# Minibinder design review: an ABC transmembrane type-1 domain-containing protein

The target was an ABC transmembrane type-1 domain-containing protein from Actinomycetota, possibly a single domain of it.

Target sequence: MNRKLYRSPQKMLPILLTGFSLSYVSIDNIFNGPLRNFLKNYISLNEFGSNIREEVLYYLILLVGGFQLFTAVQSIFQPVLELSEYKIAMRTSEKLFTVVKDIQDLQEAALHEDYVKFTFSDGTYSVFVENIEADELESLLNELNV

The site was a largely hydrophobic face formed by target helices, bordered by charged and polar residues and by nearby loops and strands. The binder was a 93-residue minibinder.

Starting sequence: SLYLIFILKYLISIFKFNKKNSKAFRYYDDDDDDSFDELFDFFFDLFSDDDDDDDGFGFGFGGFNFDIPRPLKFQAIVMKILKKILKELEEEQ

Binder helix 1 lay along target Thr18, Leu22, Val25 and Ile43, and helix 4 along target Leu60, Val64, Phe67 and Thr71. Helix 2 reached target Glu113 and Asp114, while a long binder loop met target Leu96 to Thr98. All structures and changes in binding described here were computed rather than measured. Each round's swaps were made in the best binder so far, called the current lead, and compared with it.

## Round 1: Asp49Tyr + Gly63Ala + Ile85Glu

In the binder's long loop, Asp49 hydrogen-bonded to the backbone of target Leu96, and Gly63 to that of target Thr98. Ile85, in binder helix 4, grazed target Leu57. The triple variant was predicted to keep about the same affinity, so the starting design remained the lead.

Tyr49 rested against target Phe97, Ala63 kept the backbone bond, and Glu85 formed a salt bridge with target Arg53. Losses, including binder Leu82's contact with target Leu57, may have offset these gains.

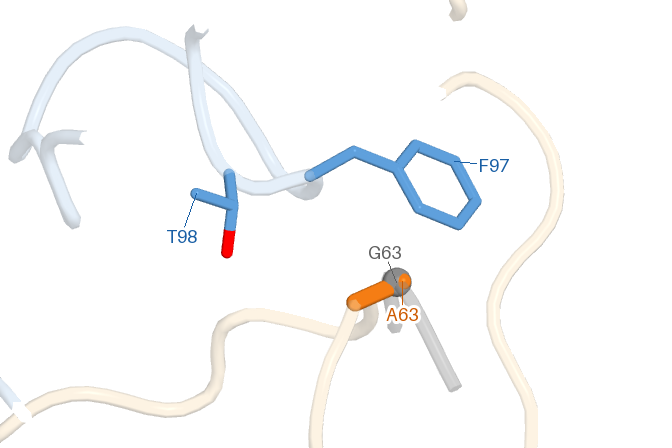
Gly63Ala is shown with the old residue in gray, the new side chain in orange, and target Phe97 and Thr98 in blue. Dashes in these pictures mark polar contacts in a single prediction; the text counts only contacts that most of the models share.

## Round 2: Ser1Val

Ser1, at the binder's N-terminus, made only glancing contact with target Asn46. With valine swapped in, modelled binding ended up much like the lead's, and the swap was dropped. Val1 sat more firmly against target Asn46, but a small nonpolar group probably gained little from a polar neighbor.

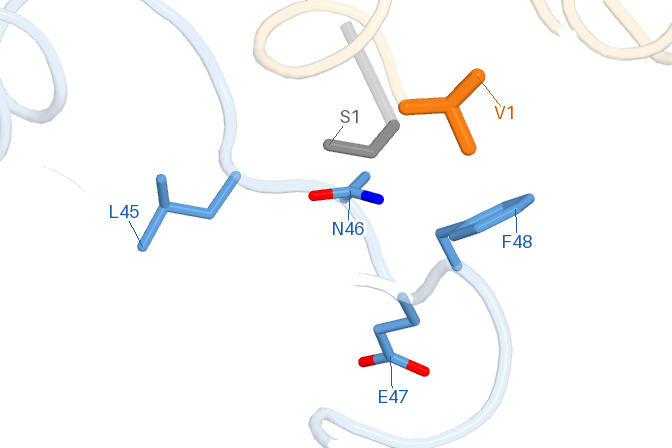
Ser1Val is shown with target Leu45, Asn46, Glu47 and Phe48.

## Round 3: Leu11Phe

Leu11, in binder helix 1, lay against target Ile61. As a variant of the current lead, Leu11Phe was predicted to be a stronger binder, and it became the new lead.

Phe11 kept that contact and also reached target Leu22, Val25 and Tyr58. The larger ring probably filled the hydrophobic space between target helices more completely than leucine had.

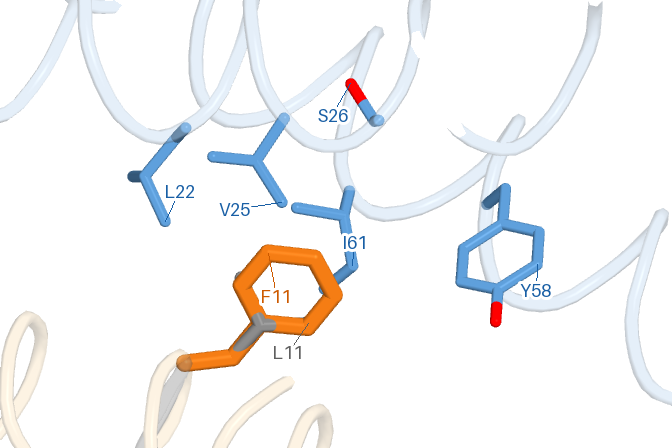
Leu11Phe is shown with target Leu22, Val25, Ser26, Tyr58 and Ile61.

## Round 4: Ile68Leu + Phe74Leu + Ile85Glu

All three swaps fell in binder helix 4. Ile68 touched target Arg7, Met12, Thr71, Ala72 and Phe128; Phe74 covered target Leu60, Leu63, Val64 and Phe67; and Ile85 brushed target Leu57. The variant roughly kept its computed affinity and was not adopted.

Leu68 shifted toward target Ile15 and Glu130, Leu74 retained only target Leu63 and Val64, and Glu85 again paired with target Arg53. The salt bridge may have balanced the thinner packing, or each swap may have mattered little.

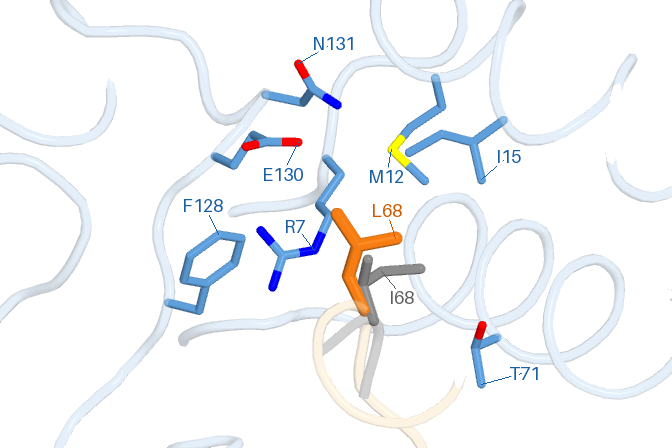
Ile68Leu is shown with target residues including Arg7, Met12, Ile15, Phe128 and Glu130.

## Round 5: Phe17Thr + Ser22Asp + Gly56Asp

Phe17, in binder helix 1, rested on target Pro14 and Thr18. In the binder's loops, Ser22 hydrogen-bonded to target Glu130 and Gly56 had no lasting partner. With these swaps, the design ended up a far weaker binder in the prediction and was discarded.

None of the new residues held a stable contact, and binder Tyr3 and Phe6 lost packing as well. Removing the ring and placing an acid near target Glu130 were both plausible causes, but their effects could not be separated.

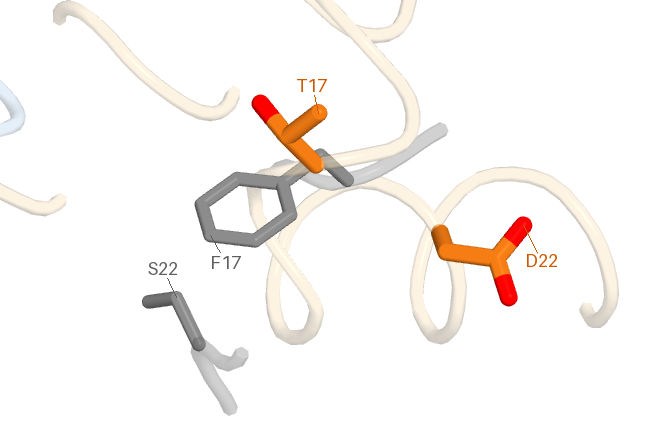
Ser22Asp and Phe17Thr are shown with the old binder laid onto the new pose and no target residue near enough to draw.

## Round 6: Phe11Glu + Leu46Gln + Phe64Leu

Binder Phe11 sat among target Leu22, Val25, Tyr58 and Ile61, and Leu46, in binder helix 3, skimmed target Leu96. Binder loop residue Phe64 touched target Leu96 and Phe97, with its backbone bonded to target Gln74. This variant was predicted to be about as effective a binder as the lead, which stayed in place.

Glu11 still reached target Leu22 and Ile61, while Gln46 and Leu64 preserved their predecessors' contacts. Tolerance of a charge where phenylalanine had helped was not well explained, though new packing by binder Ile7 and Ile85 may have compensated.

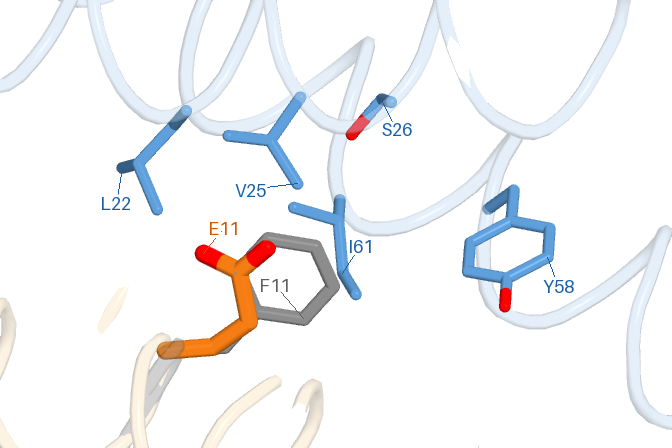
Phe11Glu is shown with target Leu22, Val25, Ser26, Tyr58 and Ile61.

## Round 7: Asp49Phe

Binder loop residue Asp49 formed a salt bridge with target Lys95 and a hydrogen bond to the backbone of target Leu96. The Asp49Phe variant held roughly the same predicted affinity and was not kept. Phe49 replaced both polar links with nonpolar contact on target Leu96, apparently an even trade.

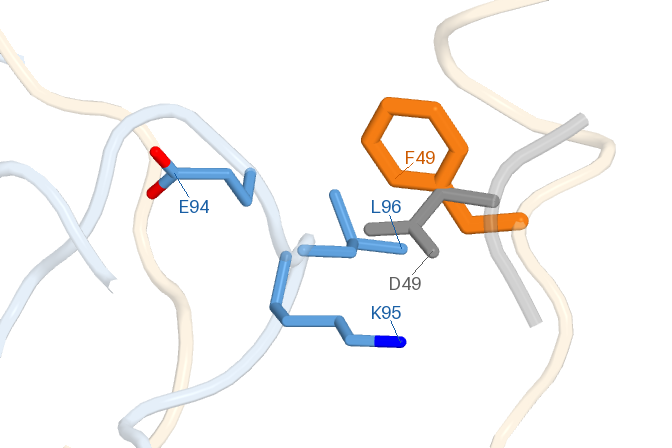
Asp49Phe is shown with target Glu94, Lys95 and Leu96.

## Round 8: Ile68Leu

Ile68, at the start of binder helix 4, contacted target Arg7, Met12, Thr71, Ala72 and Phe128. With this swap alone, the design was expected to bind much like the lead, so isoleucine stayed. Leu68 gave up target Thr71 and Ala72 and picked up target Ile15, suggesting that the pocket accepted either branching pattern.

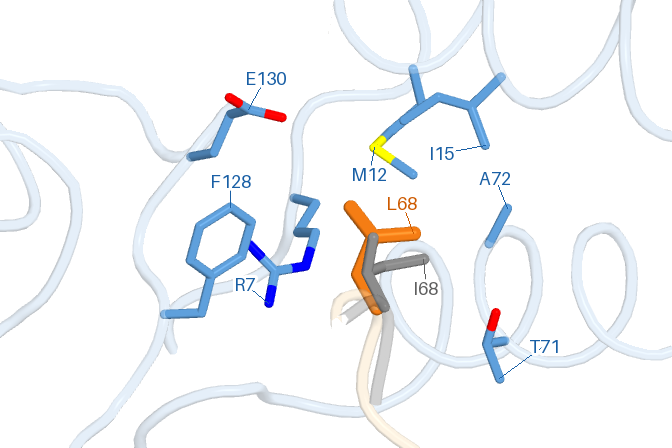
Ile68Leu is shown with target residues including Met12, Ile15, Thr71, Ala72 and Phe128.

## Round 9: Phe36Trp + Pro71Leu + Ile85Glu

Phe36, in binder helix 3, had no consistent target contact. In binder helix 4, Pro71 lay against target Phe67, Gln68 and Thr71, and Ile85 lightly touched target Leu57. The combination was a stronger binder in the model, and all three swaps were carried into the new lead.

Trp36 reached target Val56 and Leu60, Leu71 kept proline's partners, and Glu85 bridged to target Arg53 while lying against target Leu57. The indole may have buried more hydrophobic surface, and leucine may have improved the helix or its fit. No swap was isolated, and Ile85Glu had already appeared in combinations without a net gain.

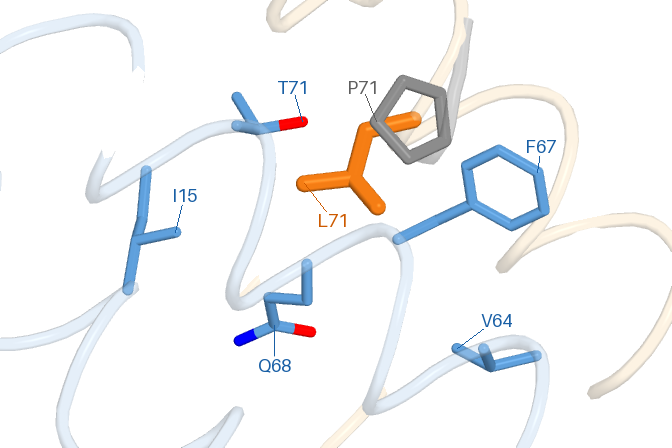
Pro71Leu is shown with target Ile15, Val64, Phe67, Gln68 and Thr71.

## Round 10: Ser1Lys

In the current lead, binder Ser1 hydrogen-bonded to target Glu47. The Ser1Lys variant lost a great deal of predicted affinity and was set aside.

Lys1 formed no salt bridge with that glutamate and merely grazed target Asn46, while binder Tyr3 lost contact with target Lys40. Valine had been tolerated in an earlier lead that lacked the hydrogen bond, so lysine's length or charge may have mattered alongside the lost bond.

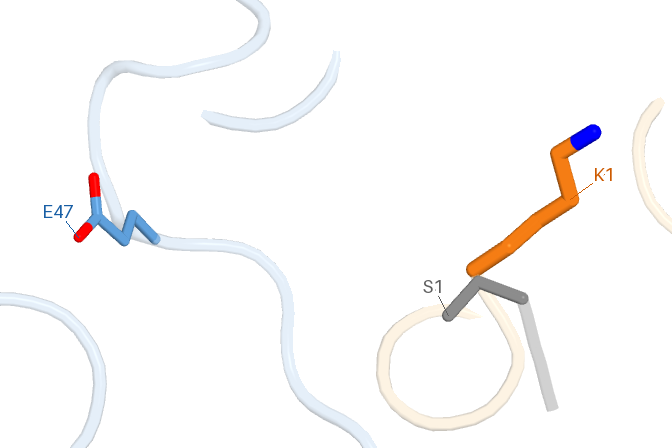
Ser1Lys is shown with target Glu47.

## Round 11: Asp49Phe

Binder loop residue Asp49 now only brushed target Lys95 and Leu96. With phenylalanine swapped in, computed binding ended up about level with the lead, which was retained. This time Phe49 leaned on target Phe97, and its change of partner suggested a mobile loop without a fixed pocket.

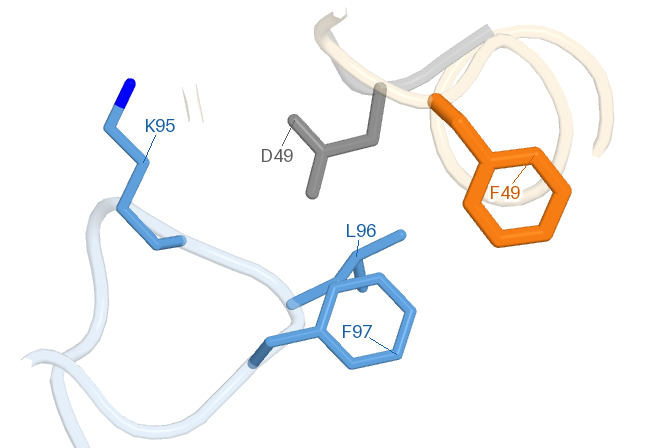
Asp49Phe is shown with target Lys95, Leu96 and Phe97.

## Round 12: Ser35Ala

Ser35, in binder helix 3, made no stable contact with the target. As a variant of the lead, Ser35Ala was predicted to bind about equally well and was not taken forward. Ala35 had no regular partner either, which probably explained the lack of effect.

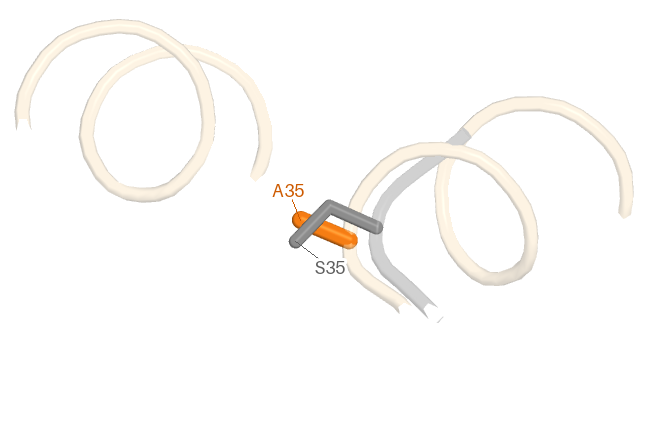
Ser35Ala is shown with no target residue close enough to draw.

## Round 13: Phe15Leu + Ile68Leu + Phe74Leu

Phe15, in binder helix 1, touched target Leu22, Ile61 and Val64. In binder helix 4, Ile68 met target Arg7, Met12, Ile15 and Phe128, and Phe74 met target Leu63, Val64 and Phe67. The variant approximately kept its modelled affinity, leaving the lead unchanged.

Leu15 only skimmed the old partners, Leu68 touched target Phe128 and Glu130, and Leu74 held target Val64 and Phe67. New contacts from binder Leu89 and Glu92 to target Arg53 may have made up for the looser packing.

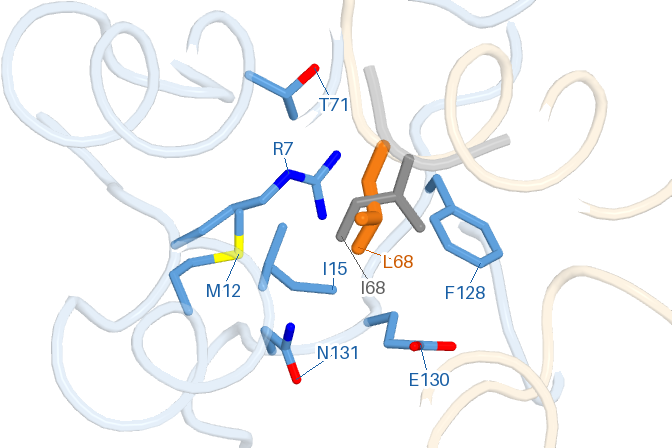
Ile68Leu is shown with target residues including Arg7, Met12, Ile15, Phe128 and Glu130.

## Round 14: Leu4Ser + Ile7Ala + Arg70Glu

In binder helix 1, Leu4 lay against target Glu54 and Tyr58, and Ile7 lightly touched target Val25, Asn29, Leu39 and Tyr58. Arg70, in binder helix 4, rested on target Leu96. With these swaps, the design ended up a weaker predicted binder and was dropped.

Ser4 hydrogen-bonded to target Glu54, but Ala7 scarcely reached target Tyr58, and Glu70 only grazed target Ser93. Binder Tyr3, Phe6 and Phe11 also lost contacts. The smaller side chains may have loosened helix 1, although the charge reversal could have contributed too.

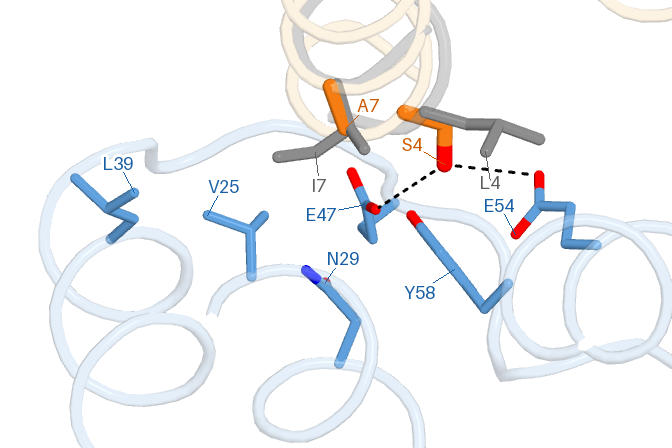
Leu4Ser and Ile7Ala are shown with target Val25, Asn29, Leu39, Glu47, Glu54 and Tyr58.

## Round 15: Leu2Gln

Leu2, in binder helix 1, had marginal contact with target Ile43. Leu2Gln was computed to be about as effective a binder as the lead and was not adopted. Gln2 only brushed target Ile43, Ser44 and Glu47, consistent with a peripheral position that accepted polar or nonpolar residues.

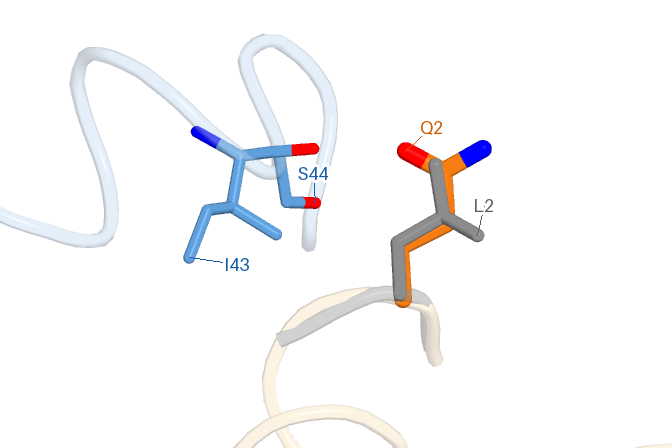
Leu2Gln is shown with target Ile43 and Ser44.

## Round 16: Asn21Tyr

Asn21, at the end of binder helix 1, just reached target Glu130. The Asn21Tyr variant kept about the same predicted affinity, and the lead stood.

Tyr21 hydrogen-bonded to the backbone of target Lys11 and covered target Pro14 and Ile15. Meanwhile, binder Ile68 lost target Ile15 and binder Asp67 lost its salt bridge to target Arg91, perhaps cancelling the benefit.

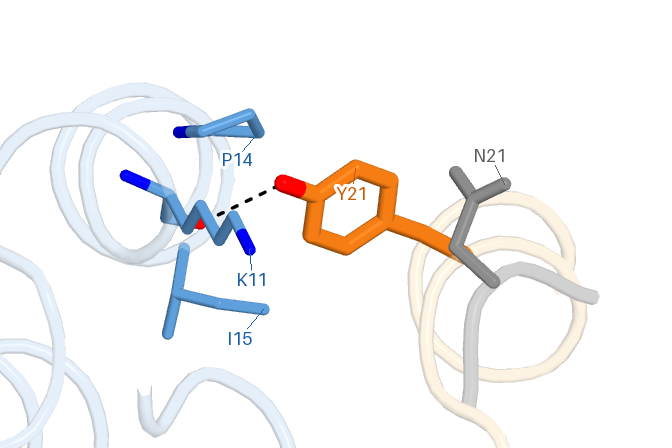
Asn21Tyr is shown with target Lys11, Pro14 and Ile15.

## Round 17: Glu85Asp

Glu85, in binder helix 4, formed a salt bridge with target Arg53 and touched target Leu57. With aspartate swapped in, the design was expected to bind much like the lead, so glutamate remained. Asp85 preserved both interactions, probably because the flexible arginine could accommodate a shorter acid.

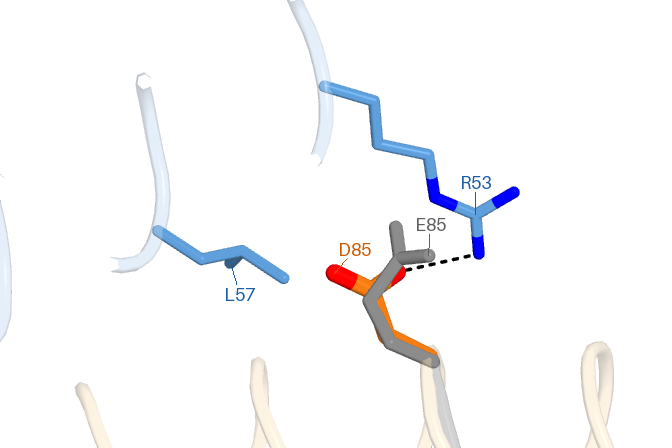
Glu85Asp is shown with target Arg53 and Leu57.

## Round 18: Tyr10Asp

Tyr10, in binder helix 1, hydrogen-bonded to target Ser21. As a variant of the current lead, Tyr10Asp was predicted to be a far weaker binder and was rejected.

Asp10 made no lasting contact, and binder Ser1, Tyr3 and Phe11 lost their links to target Glu47, Lys40 and Ser26, respectively. The short, charged side chain probably could not reach target Ser21 and suited the largely nonpolar surroundings poorly, disturbing the helix's fit.

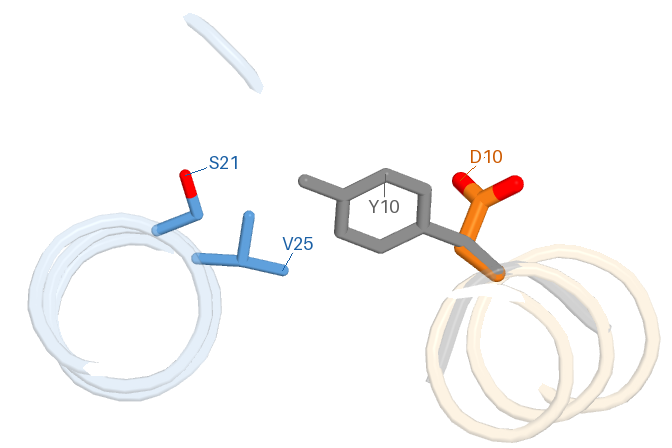
Tyr10Asp is shown with target Ser21 and Val25.

## The resulting design: Leu11Phe + Phe36Trp + Pro71Leu + Ile85Glu

The best design overall was the lead from round 9. It was predicted to bind more strongly than the starting design, and its interface was modelled with confidence.

Final sequence: SLYLIFILKYFISIFKFNKKNSKAFRYYDDDDDDSWDELFDFFFDLFSDDDDDDDGFGFGFGGFNFDIPRLLKFQAIVMKILKKELKELEEEQ

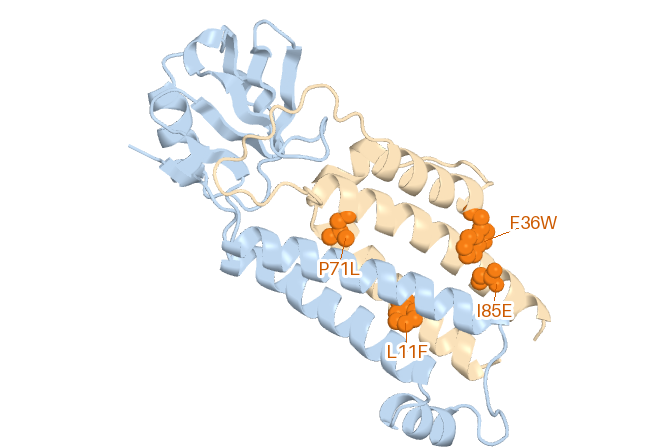
The whole final complex is shown with the target in pale blue, the binder in pale orange, and side chains that differ from the start as orange spheres.

## What this target wants from a binder

The predictions favored a closely fitted binder helix 1 with large side chains facing the target. Binder Phe11, between target Leu22, Val25, Tyr58 and Ile61, gave the only gain traceable to a single swap, although glutamate was tolerated there in one combination. Tyrosine was strongly preferred to aspartate at binder position 10, opposite target Ser21, and serine to lysine at position 1.

Along target Val56 to Thr71, the predictions favored hydrophobic coverage from binder helices 3 and 4. Binder Trp36, Leu71 and Glu85 helped as a group, and either acid at position 85 could pair with target Arg53. Leucine was accepted at binder positions 15, 64, 68 and 74, while swaps at 2, 21, 35 and 49 changed little, even when they brought new contacts.

The changes to avoid were Ser1Lys and Tyr10Asp individually, and Phe17Thr + Ser22Asp + Gly56Asp and Leu4Ser + Ile7Ala + Arg70Glu as sets. Each cost binder Tyr3 some of its packing, suggesting that the predictions favored keeping the start of helix 1 seated while adding hydrophobic contact elsewhere.